The surface the binder covered was a patch of strands and connecting loops on a Streptomyces AMP-binding enzyme C-terminal domain-containing protein. It offered an exposed strand edge and a spread of hydrophobic side chains bordered by charged ones. The binder was an 83-residue miniprotein. Nothing was measured experimentally: all structures and binding effects were computational predictions.

Target sequence: MTARLRDASGAVVDGVGVGEIELSGAQVFTGYYRNDAATAQSLVDGWLRTGDIGRRDEEGDYHLVGRSKDAVMKGSYAIYLNGVEAAASAHPQILEAAALALRLADSTEDIGCLVRLVDGGDVSADDVLAHLREALGAQRAPCRVVLTDEPLPRGGQDKLERPSVVARWDALPGVPRSLAGSWQDDGAGRR

Starting binder: SRGRYRRVEQPPRKNIHGEIIKVVAYLYEDGTLILRVNDDPDGPWMQLQLDPDLSQSEQDFVIEVAANRLLRDVEEAERAAAQ

In silico complex, binder last:
Amino acid sequence: MTARLRDASGAVVDGVGVGEIELSGAQVFTGYYRNDAATAQSLVDGWLRTGDIGRRDEEGDYHLVGRSKDAVMKGSYAIYLNGVEAAASAHPQILEAAALALRLADSTEDIGCLVRLVDGGDVSADDVLAHLREALGAQRAPCRVVLTDEPLPRGGQDKLERPSVVARWDALPGVPRSLAGSWQDDGAGRR
Amino acid sequence: SRGRYRRVEQPPRKNIHGEIIKVVAYLYEDGTLILRVNDDPDGPWMQLQLDPDLSQSEQDFVIEVAANRLLRDVEEAERAAAQ
Repeated sequence: MTARLRDASGAVVDGVGVGEIELSGAQVFTGYYRNDAATAQSLVDGWLRTGDIGRRDEEGDYHLVGRSKDAVMKGSYAIYLNGVEAAASAHPQILEAAALALRLADSTEDIGCLVRLVDGGDVSADDVLAHLREALGAQRAPCRVVLTDEPLPRGGQDKLERPSVVARWDALPGVPRSLAGSWQDDGAGRR
Repeated sequence: SRGRYRRVEQPPRKNIHGEIIKVVAYLYEDGTLILRVNDDPDGPWMQLQLDPDLSQSEQDFVIEVAANRLLRDVEEAERAAAQ
């Protein structure tokens, strides 16, 4: 077995499904660069995490979906946050939207969306969710929408500051936690 | 030395400095896969063993995914060297 998929729960996908692509027994040499130890740390039980999301179909064929850092794995779907944001922004009453990854109580992943309405906008969070379900399909839509009056956090070149979106979301009462909590164990040096 | 092989060139890409780079893959009859950056024998590389029964489409999938990962490792090493 040369390749396999690992889903968001950490299980190897058996059959049809979506997950991070792992490659068996890869050896990597960046020799004249300073960070050779980082390459060795990527093997787990002889499998290399690639950072790409793949899908295996009913014929057993693999398909490259995209980079794992850009996607949320919701059920059998890999969902790109910027696609959710674009779908939300297509609504005439939505001024801007920011999507983020959530971790639900059952350890599955889902999507939350902060939405800012245009001045005079009167749609509810449920209306926005219904719009997203129609645009994306119910299985790909966020599980939670929250409306905000505050401008969404942006940095240079007017790009969303997604870590700030995550922080704002996690301060809200009664919402599922962001996926960001699991990042504290990835060796990023914040322990 | 290793015998016969199939050479597969991945589409060119840009590194963090804007320089054009490409990964070239060599897949040998025994299933050995070697990838190199800019076809440089002294540069970065990746090696893995493919199942010899993989179809060409399966081989090309593995090559593409491996190339993506090799370039990520190179980019990470370049960023670390710049610190």

In the starting model, the binder strand containing residues 45 to 48 paired with the target backbone at Gln27 and Phe29. The binder's helix lay across target Ile21, Leu48, Thr50, Asp52 and Leu64, while a binder loop met target Thr2. Each variant was made from, and compared with, the best design up to that point, the baseline.

With Arg69Ser, the complex seemed far more loosely bound in the prediction. From the binder helix, Arg69 had lain against target Leu48 and Thr50 and hydrogen-bonded to Ser42 and the backbone of Arg49. Serine only grazed Leu48 and Thr50, and was presumably too short to supply either the packing or the distant polar contacts.

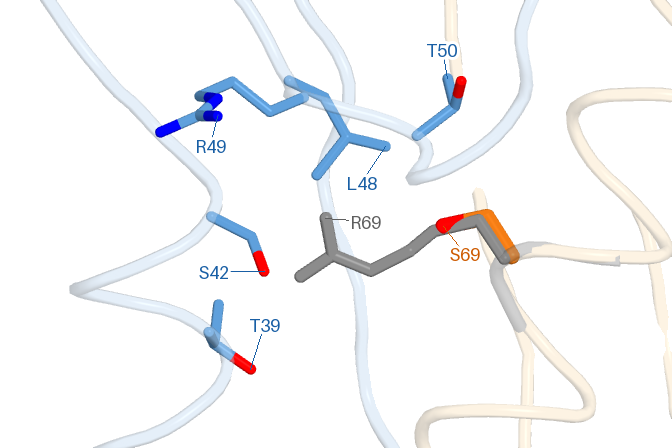
Arg69Ser near target Ser42, Leu48, Arg49 and Thr50, with the old side chain gray, the new one orange and target residues blue. Here and below, any dashes link polar atoms that lie close in one sampled model; a bond that most other predictions lack is treated as absent in the text.

Computationally, the binder carrying Arg72Leu bound less well than the baseline. Arg72, a helical turn further on, had formed a salt bridge with target Asp52 and a hydrogen bond to the Thr50 backbone. Leucine could make neither and merely brushed target Arg67 and Lys69. Those polar bonds apparently outweighed any repulsion from neighboring target Arg67.

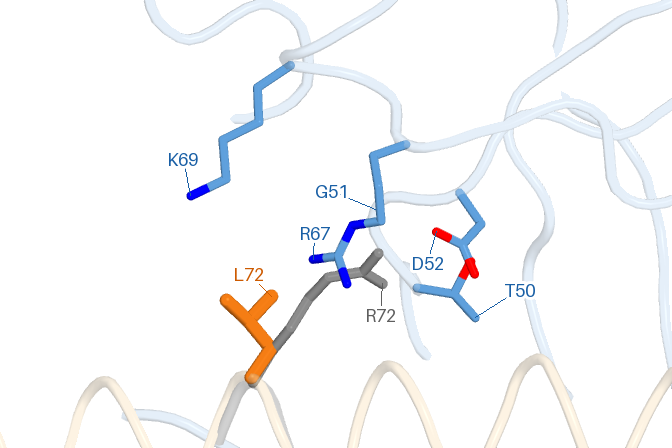
Arg72Leu with target Thr50, Asp52, Arg67 and Lys69.

For Ala77Leu, predicted affinity was maintained. Near the end of the binder helix, alanine had touched target Tyr33, whereas leucine rested against Thr30. The larger side chain seemed to trade one peripheral contact for another, and it was not kept.

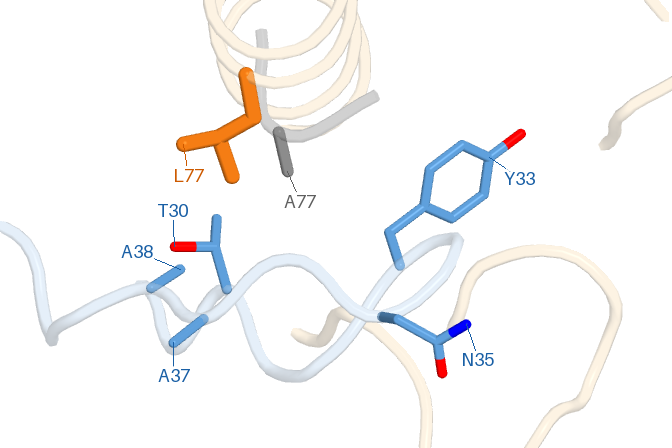
Ala77Leu with target Thr30 and Tyr33.

With Met46Asn, the modelled complex seemed more loosely bound. Met46, on the binder's pairing strand, had covered target Val28. Asparagine lost that contact and only skimmed Phe29 and Thr30, so a short amide was probably a poor partner for this hydrophobic spot.

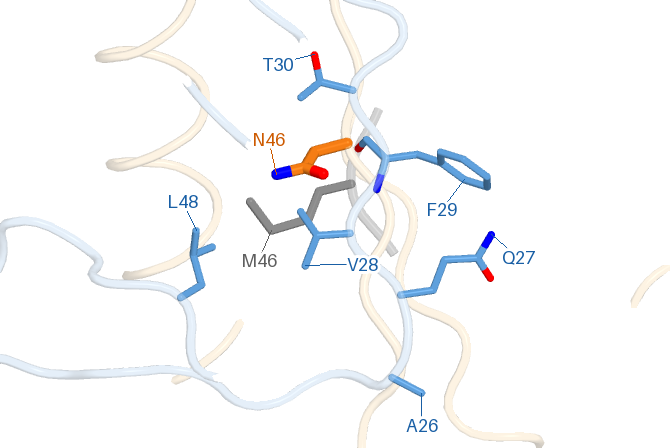
Met46Asn with target Val28, Phe29 and Thr30.

The Phe61Met + Arg69Lys variant was computed to bind less well than the baseline. Binder Phe61 had spread from the helix across target Ile21, Tyr62, His63 and Leu64, but methionine reached only Tyr62. Lysine retained the contacts with target Ser42, Leu48 and Thr50 while losing the bond to the Arg49 backbone. Either loss could have contributed.

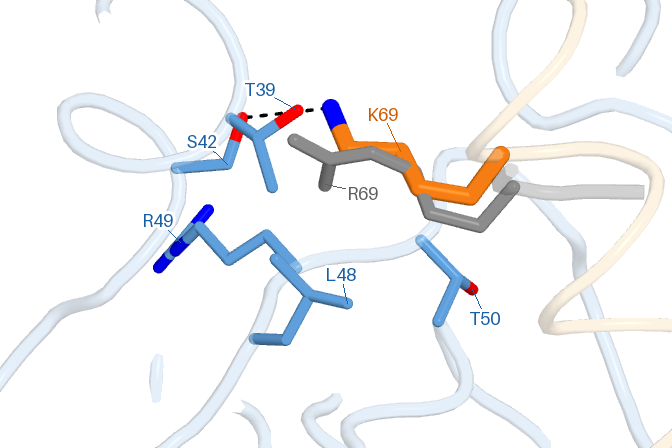
Arg69Lys with target Ser42, Leu48, Arg49 and Thr50.

For Trp45Gln + Arg69Met, predicted affinity fell sharply. Binder Trp45 had paired with the backbone of target Phe29 and leaned against that residue, while glutamine made no lasting contact. Met69 still touched target Leu48 and Thr50 but lacked arginine's hydrogen bonds. The binder also shifted, and its Gln47 came unpaired from target Gln27, so the disturbance spread beyond the substituted sites.

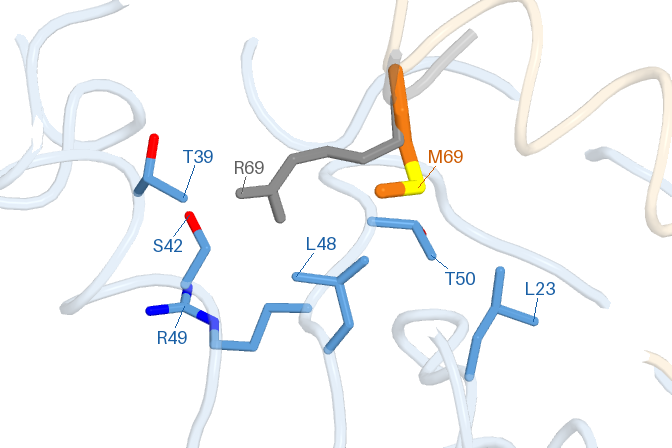
Arg69Met with target Ser42, Leu48, Arg49 and Thr50.

With Phe61Tyr + Ala66Gly, the complex was predicted to be much looser, although the binder could not be placed reliably and its new contacts were unknown. The added hydroxyl might have fitted poorly where binder Phe61 had met target Ile21 and Leu64. Alternatively, glycine might have weakened the helix where Ala66 had grazed target Leu23.

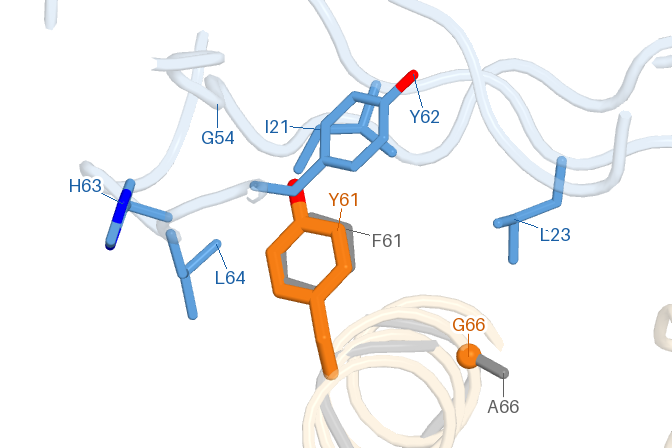
Phe61Tyr + Ala66Gly, with the variant laid onto the earlier design's pose, near target Ile21, Leu23, Tyr62, His63 and Leu64.

Computationally, the binder carrying Gly43Phe + Glu78Ala bound comparably to the baseline. Gly43, in a binder loop, had just brushed target Tyr32, and Glu78, late in the helix, had touched Tyr33. Neither replacement held a contact with the target, suggesting that this edge contributed little. The starting design remained the baseline.

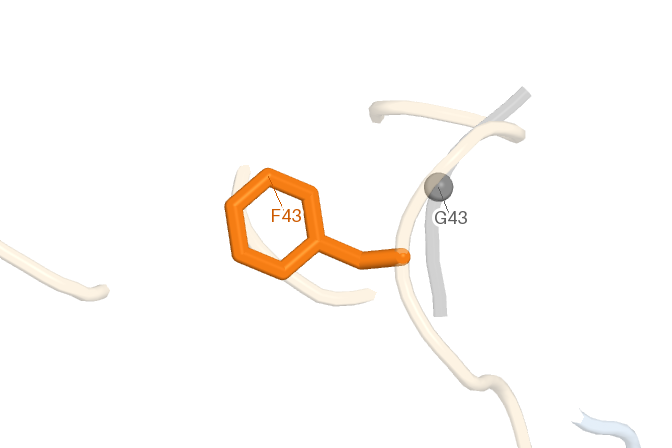
Gly43Phe, with the old binder laid onto the new pose and no target residue close enough to draw.

For Leu48Met + Ser57Lys, predicted affinity improved. On the binder strand, methionine kept leucine's contacts with target Leu23 and Ala26. Near the start of the helix, Ser57 had made no persistent contact, whereas lysine reached target Asp61 and formed a salt bridge. That charge pair was a plausible explanation, though neither substitution was tested alone. Both entered the new baseline.

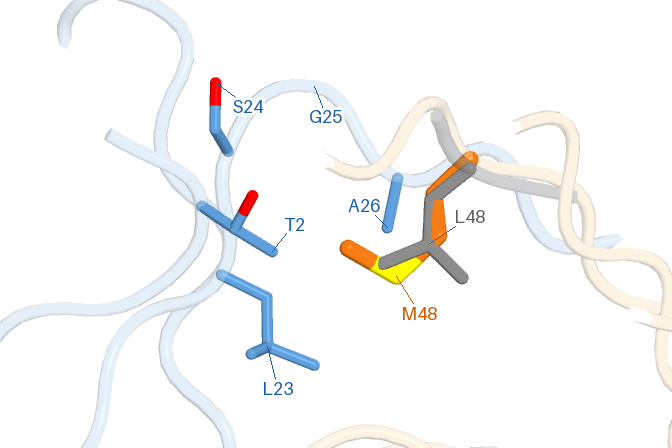
Leu48Met with target Thr2, Leu23 and Ala26.

With Asn68Thr + Asp73Ser, the modelled complex seemed more loosely bound. Binder Asn68 had hydrogen-bonded to target Asp52, which threonine scarcely reached. Asp73 had rested against target Val28, whereas serine only skimmed Val28 and Thr30. Binder Arg69 also lost its bond to target Ser42. Together, the shorter side chains may have loosened the middle of the helix's hold.

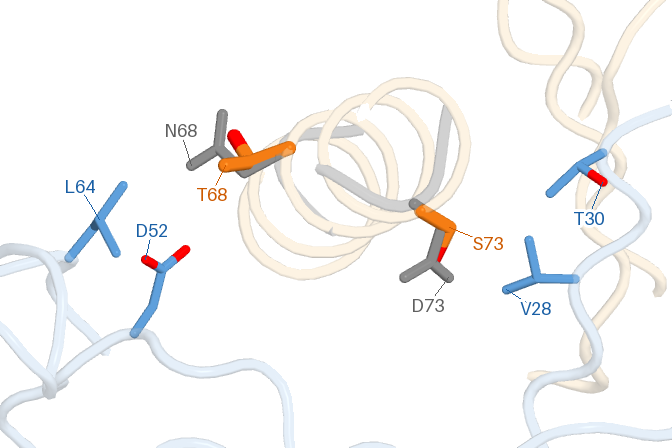
Asn68Thr + Asp73Ser with target Val28, Thr30, Asp52 and Leu64.

Computationally, the binder carrying Glu58Asn bound better than the baseline. Glu58, early in the binder helix, had found no regular partner, but asparagine hydrogen-bonded to the backbone of target Gly60 and Tyr62. An amide can donate hydrogen bonds that a carboxylate cannot, and removing a negative charge near target Asp61 may also have helped. Asn58 joined Met48 and Lys57 in the baseline.

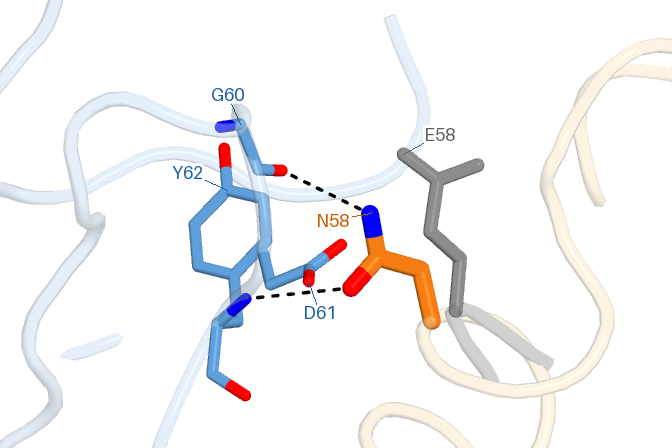
Glu58Asn with target Gly60, Asp61 and Tyr62.

For Trp45Ser + Gln47Glu, predicted affinity held level. Both binder residues kept their backbone bonds, to target Phe29 and Gln27 respectively. The tryptophan's packing against Phe29 disappeared, while binder Met46 picked up target Ala26. The pairing seemed to depend mainly on the backbone, and the baseline stayed as it was.

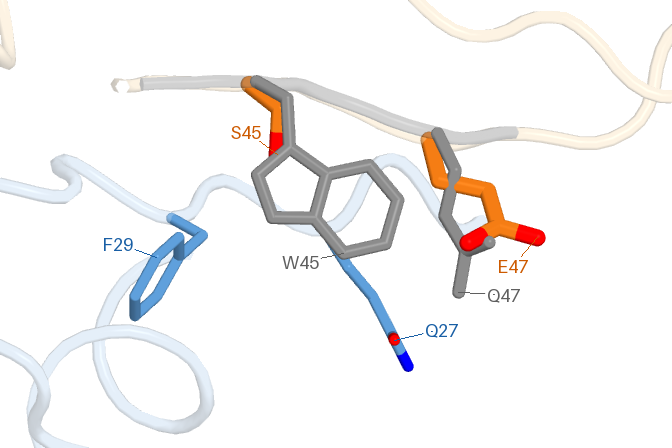
Trp45Ser + Gln47Glu with target Gln27 and Phe29.

With Leu50Met + Arg69Lys, the complex seemed just as tightly bound in the prediction, and neither was adopted. In the binder loop, methionine made only glancing contact with target Thr2, where leucine had rested. Arg69, which no longer bonded to target Ser42 in this baseline, had touched Leu48 and bonded to the Arg49 backbone. Lysine lost that bond but lay against Leu48 and Thr50. Its tolerance here pointed toward Phe61Met as the cost in the earlier pairing, although the backgrounds differed.

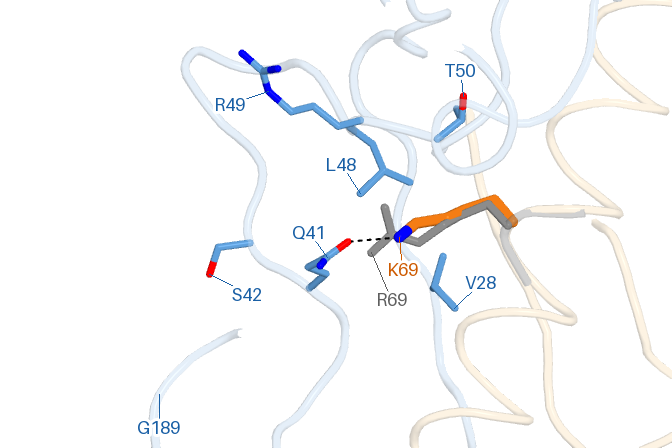
Arg69Lys with target Ser42, Leu48, Arg49 and Thr50.

The Asp51Ser + Asn68Arg variant was computed to bind about as well as the baseline. Binder Asp51 had hydrogen-bonded to target Met1 and Thr2, and serine preserved much of that network while losing the packing against Met1. Arg68 replaced asparagine's hydrogen bond to target Asp52 with a salt bridge and also touched Leu64. The added charge pair brought no net gain in this combination, which was not retained.

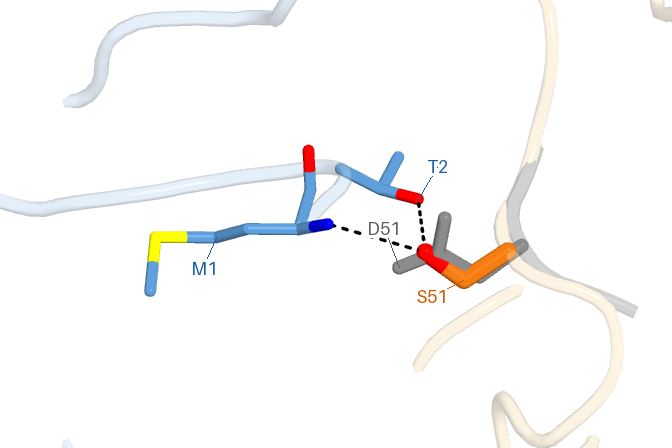
Asp51Ser with target Met1 and Thr2.

For Pro44Ile + Leu54Ile, predicted affinity was again maintained, leaving the baseline unchanged. Both sites were in binder loops. Pro44 had rested on target Thr30, whereas isoleucine lightly brushed the stretch from Val28 to Gly31, and binder Gly43 gained a backbone bond to Gly31. Ile54 touched target Thr2 as leucine had, though binder Leu50 lost that contact. These small rearrangements appeared to balance out.

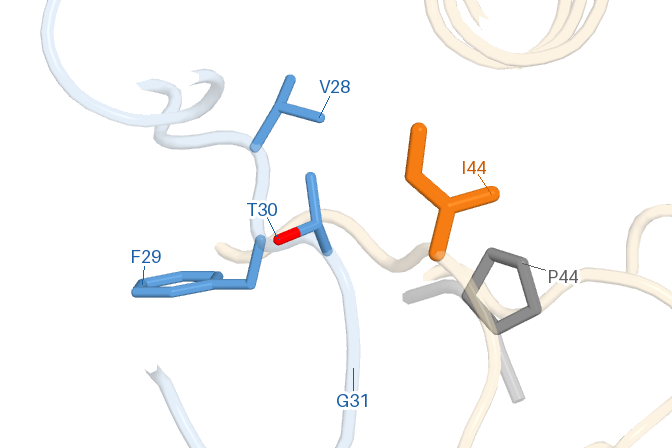
Pro44Ile with target Val28, Phe29, Thr30 and Gly31.

With Val65Ile + Arg69Ala, the modelled complex seemed more loosely bound. In the binder helix, isoleucine kept valine's contacts with target Ile21 and Thr50 and extended to Leu23 and Asp52. Alanine lost arginine's bond to the target Arg49 backbone and hardly reached Leu48 or Thr50. Given the result with serine, shortening residue 69 was the likelier cause, and the effect of Ile65 itself remained unknown.

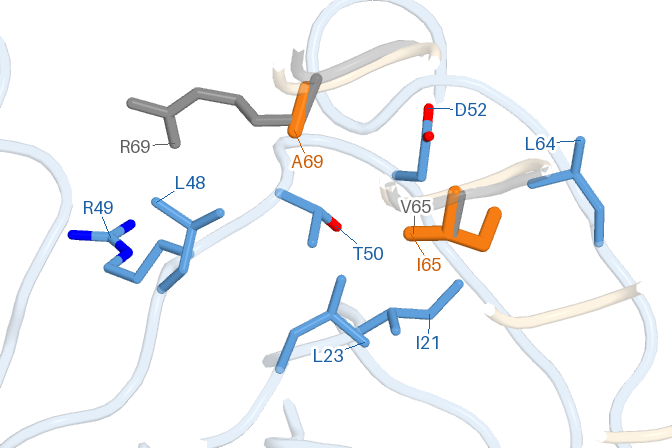
Val65Ile + Arg69Ala with target Ile21, Leu23, Leu48, Arg49, Thr50 and Asp52.

Computationally, the binder carrying Trp45Ser alone bound comparably to the baseline, and it was not carried forward. Serine again kept the backbone bond to target Phe29 without the ring's packing, and binder Met46 again reached target Ala26. The indole thus seemed dispensable. That cast suspicion on Arg69Met in the Trp45Gln + Arg69Met variant, although glutamine was never tested alone.

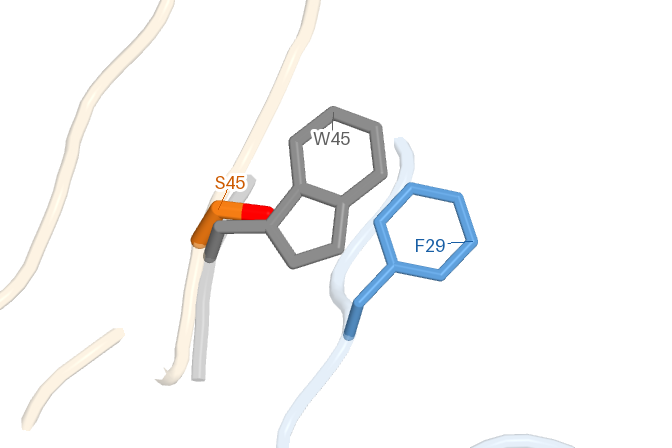
Trp45Ser with target Phe29.

For Phe61Asn + Ala77Asp, predicted affinity dropped steeply. Asn61 hydrogen-bonded to the backbone of target Tyr62 but gave up the phenylalanine's packing against Ile21, Tyr62, His63 and Leu64. Asp77 kept the contact that alanine made with target Thr30 in this baseline and added a hydrogen bond. Losing the aromatic ring probably cost more than the new polar bonds returned, though the aspartate could have contributed.

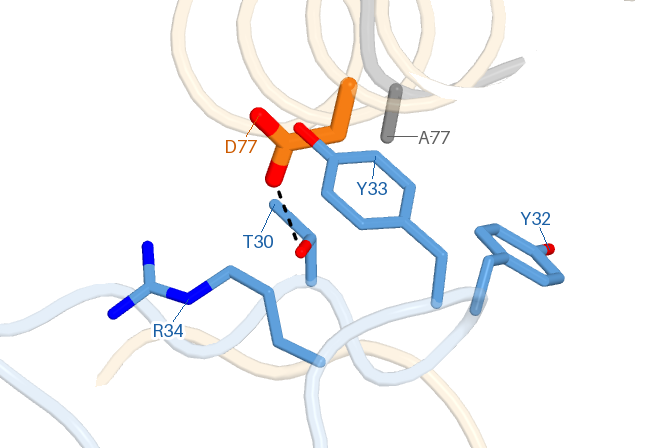
Ala77Asp with target Thr30, Tyr32 and Tyr33.

The best design overall carried Leu48Met + Ser57Lys + Glu58Asn. It was predicted to bind far better than the starting binder, and its interface was modelled with confidence.

Final binder: SRGRYRRVEQPPRKNIHGEIIKVVAYLYEDGTLILRVNDDPDGPWMQMQLDPDLSQKNQDFVIEVAANRLLRDVEEAERAAAQ

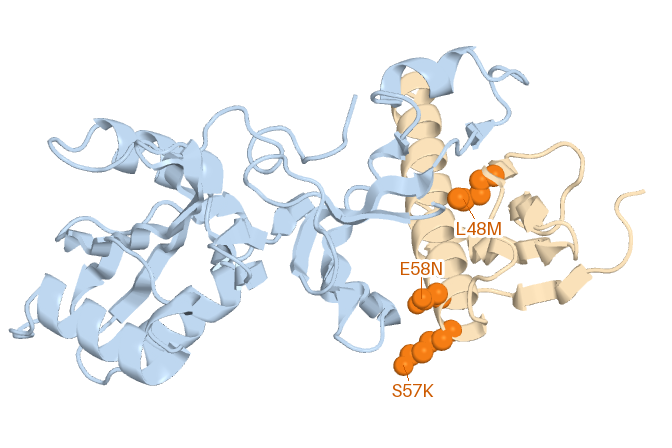
The whole final complex, with the target pale blue, the binder pale orange and the side chains that differ from the start as orange spheres.

Taken together, the predictions favored a binder that paired a strand with target Gln27 and Phe29 and laid a helix alongside it. On that strand, the side chains at binder positions 45 and 47 had some freedom as long as the backbone pairing survived. Position 46 was better as methionine than asparagine against target Val28, and position 48 accepted leucine or methionine against Leu23 and Ala26.

On the helix, the predictions favored phenylalanine at binder position 61, covering target Ile21 and Tyr62 through Leu64. Every variant replacing it fared worse, though each carried a second substitution. Position 69 appeared to need a long, positively charged side chain across target Leu48 and Thr50. Target Asp52 was well served by arginine at binder position 72 and asparagine or arginine at 68. The gains came around target Gly60 to Tyr62, from asparagine at binder position 58 and, less certainly, lysine at 57.

The changes to avoid, on these predictions, were shortening or neutralizing binder residues 69 and 72 and putting small polar side chains at 46 or 61. Extra bulk at peripheral binder positions 43 and 77 brought no evident benefit.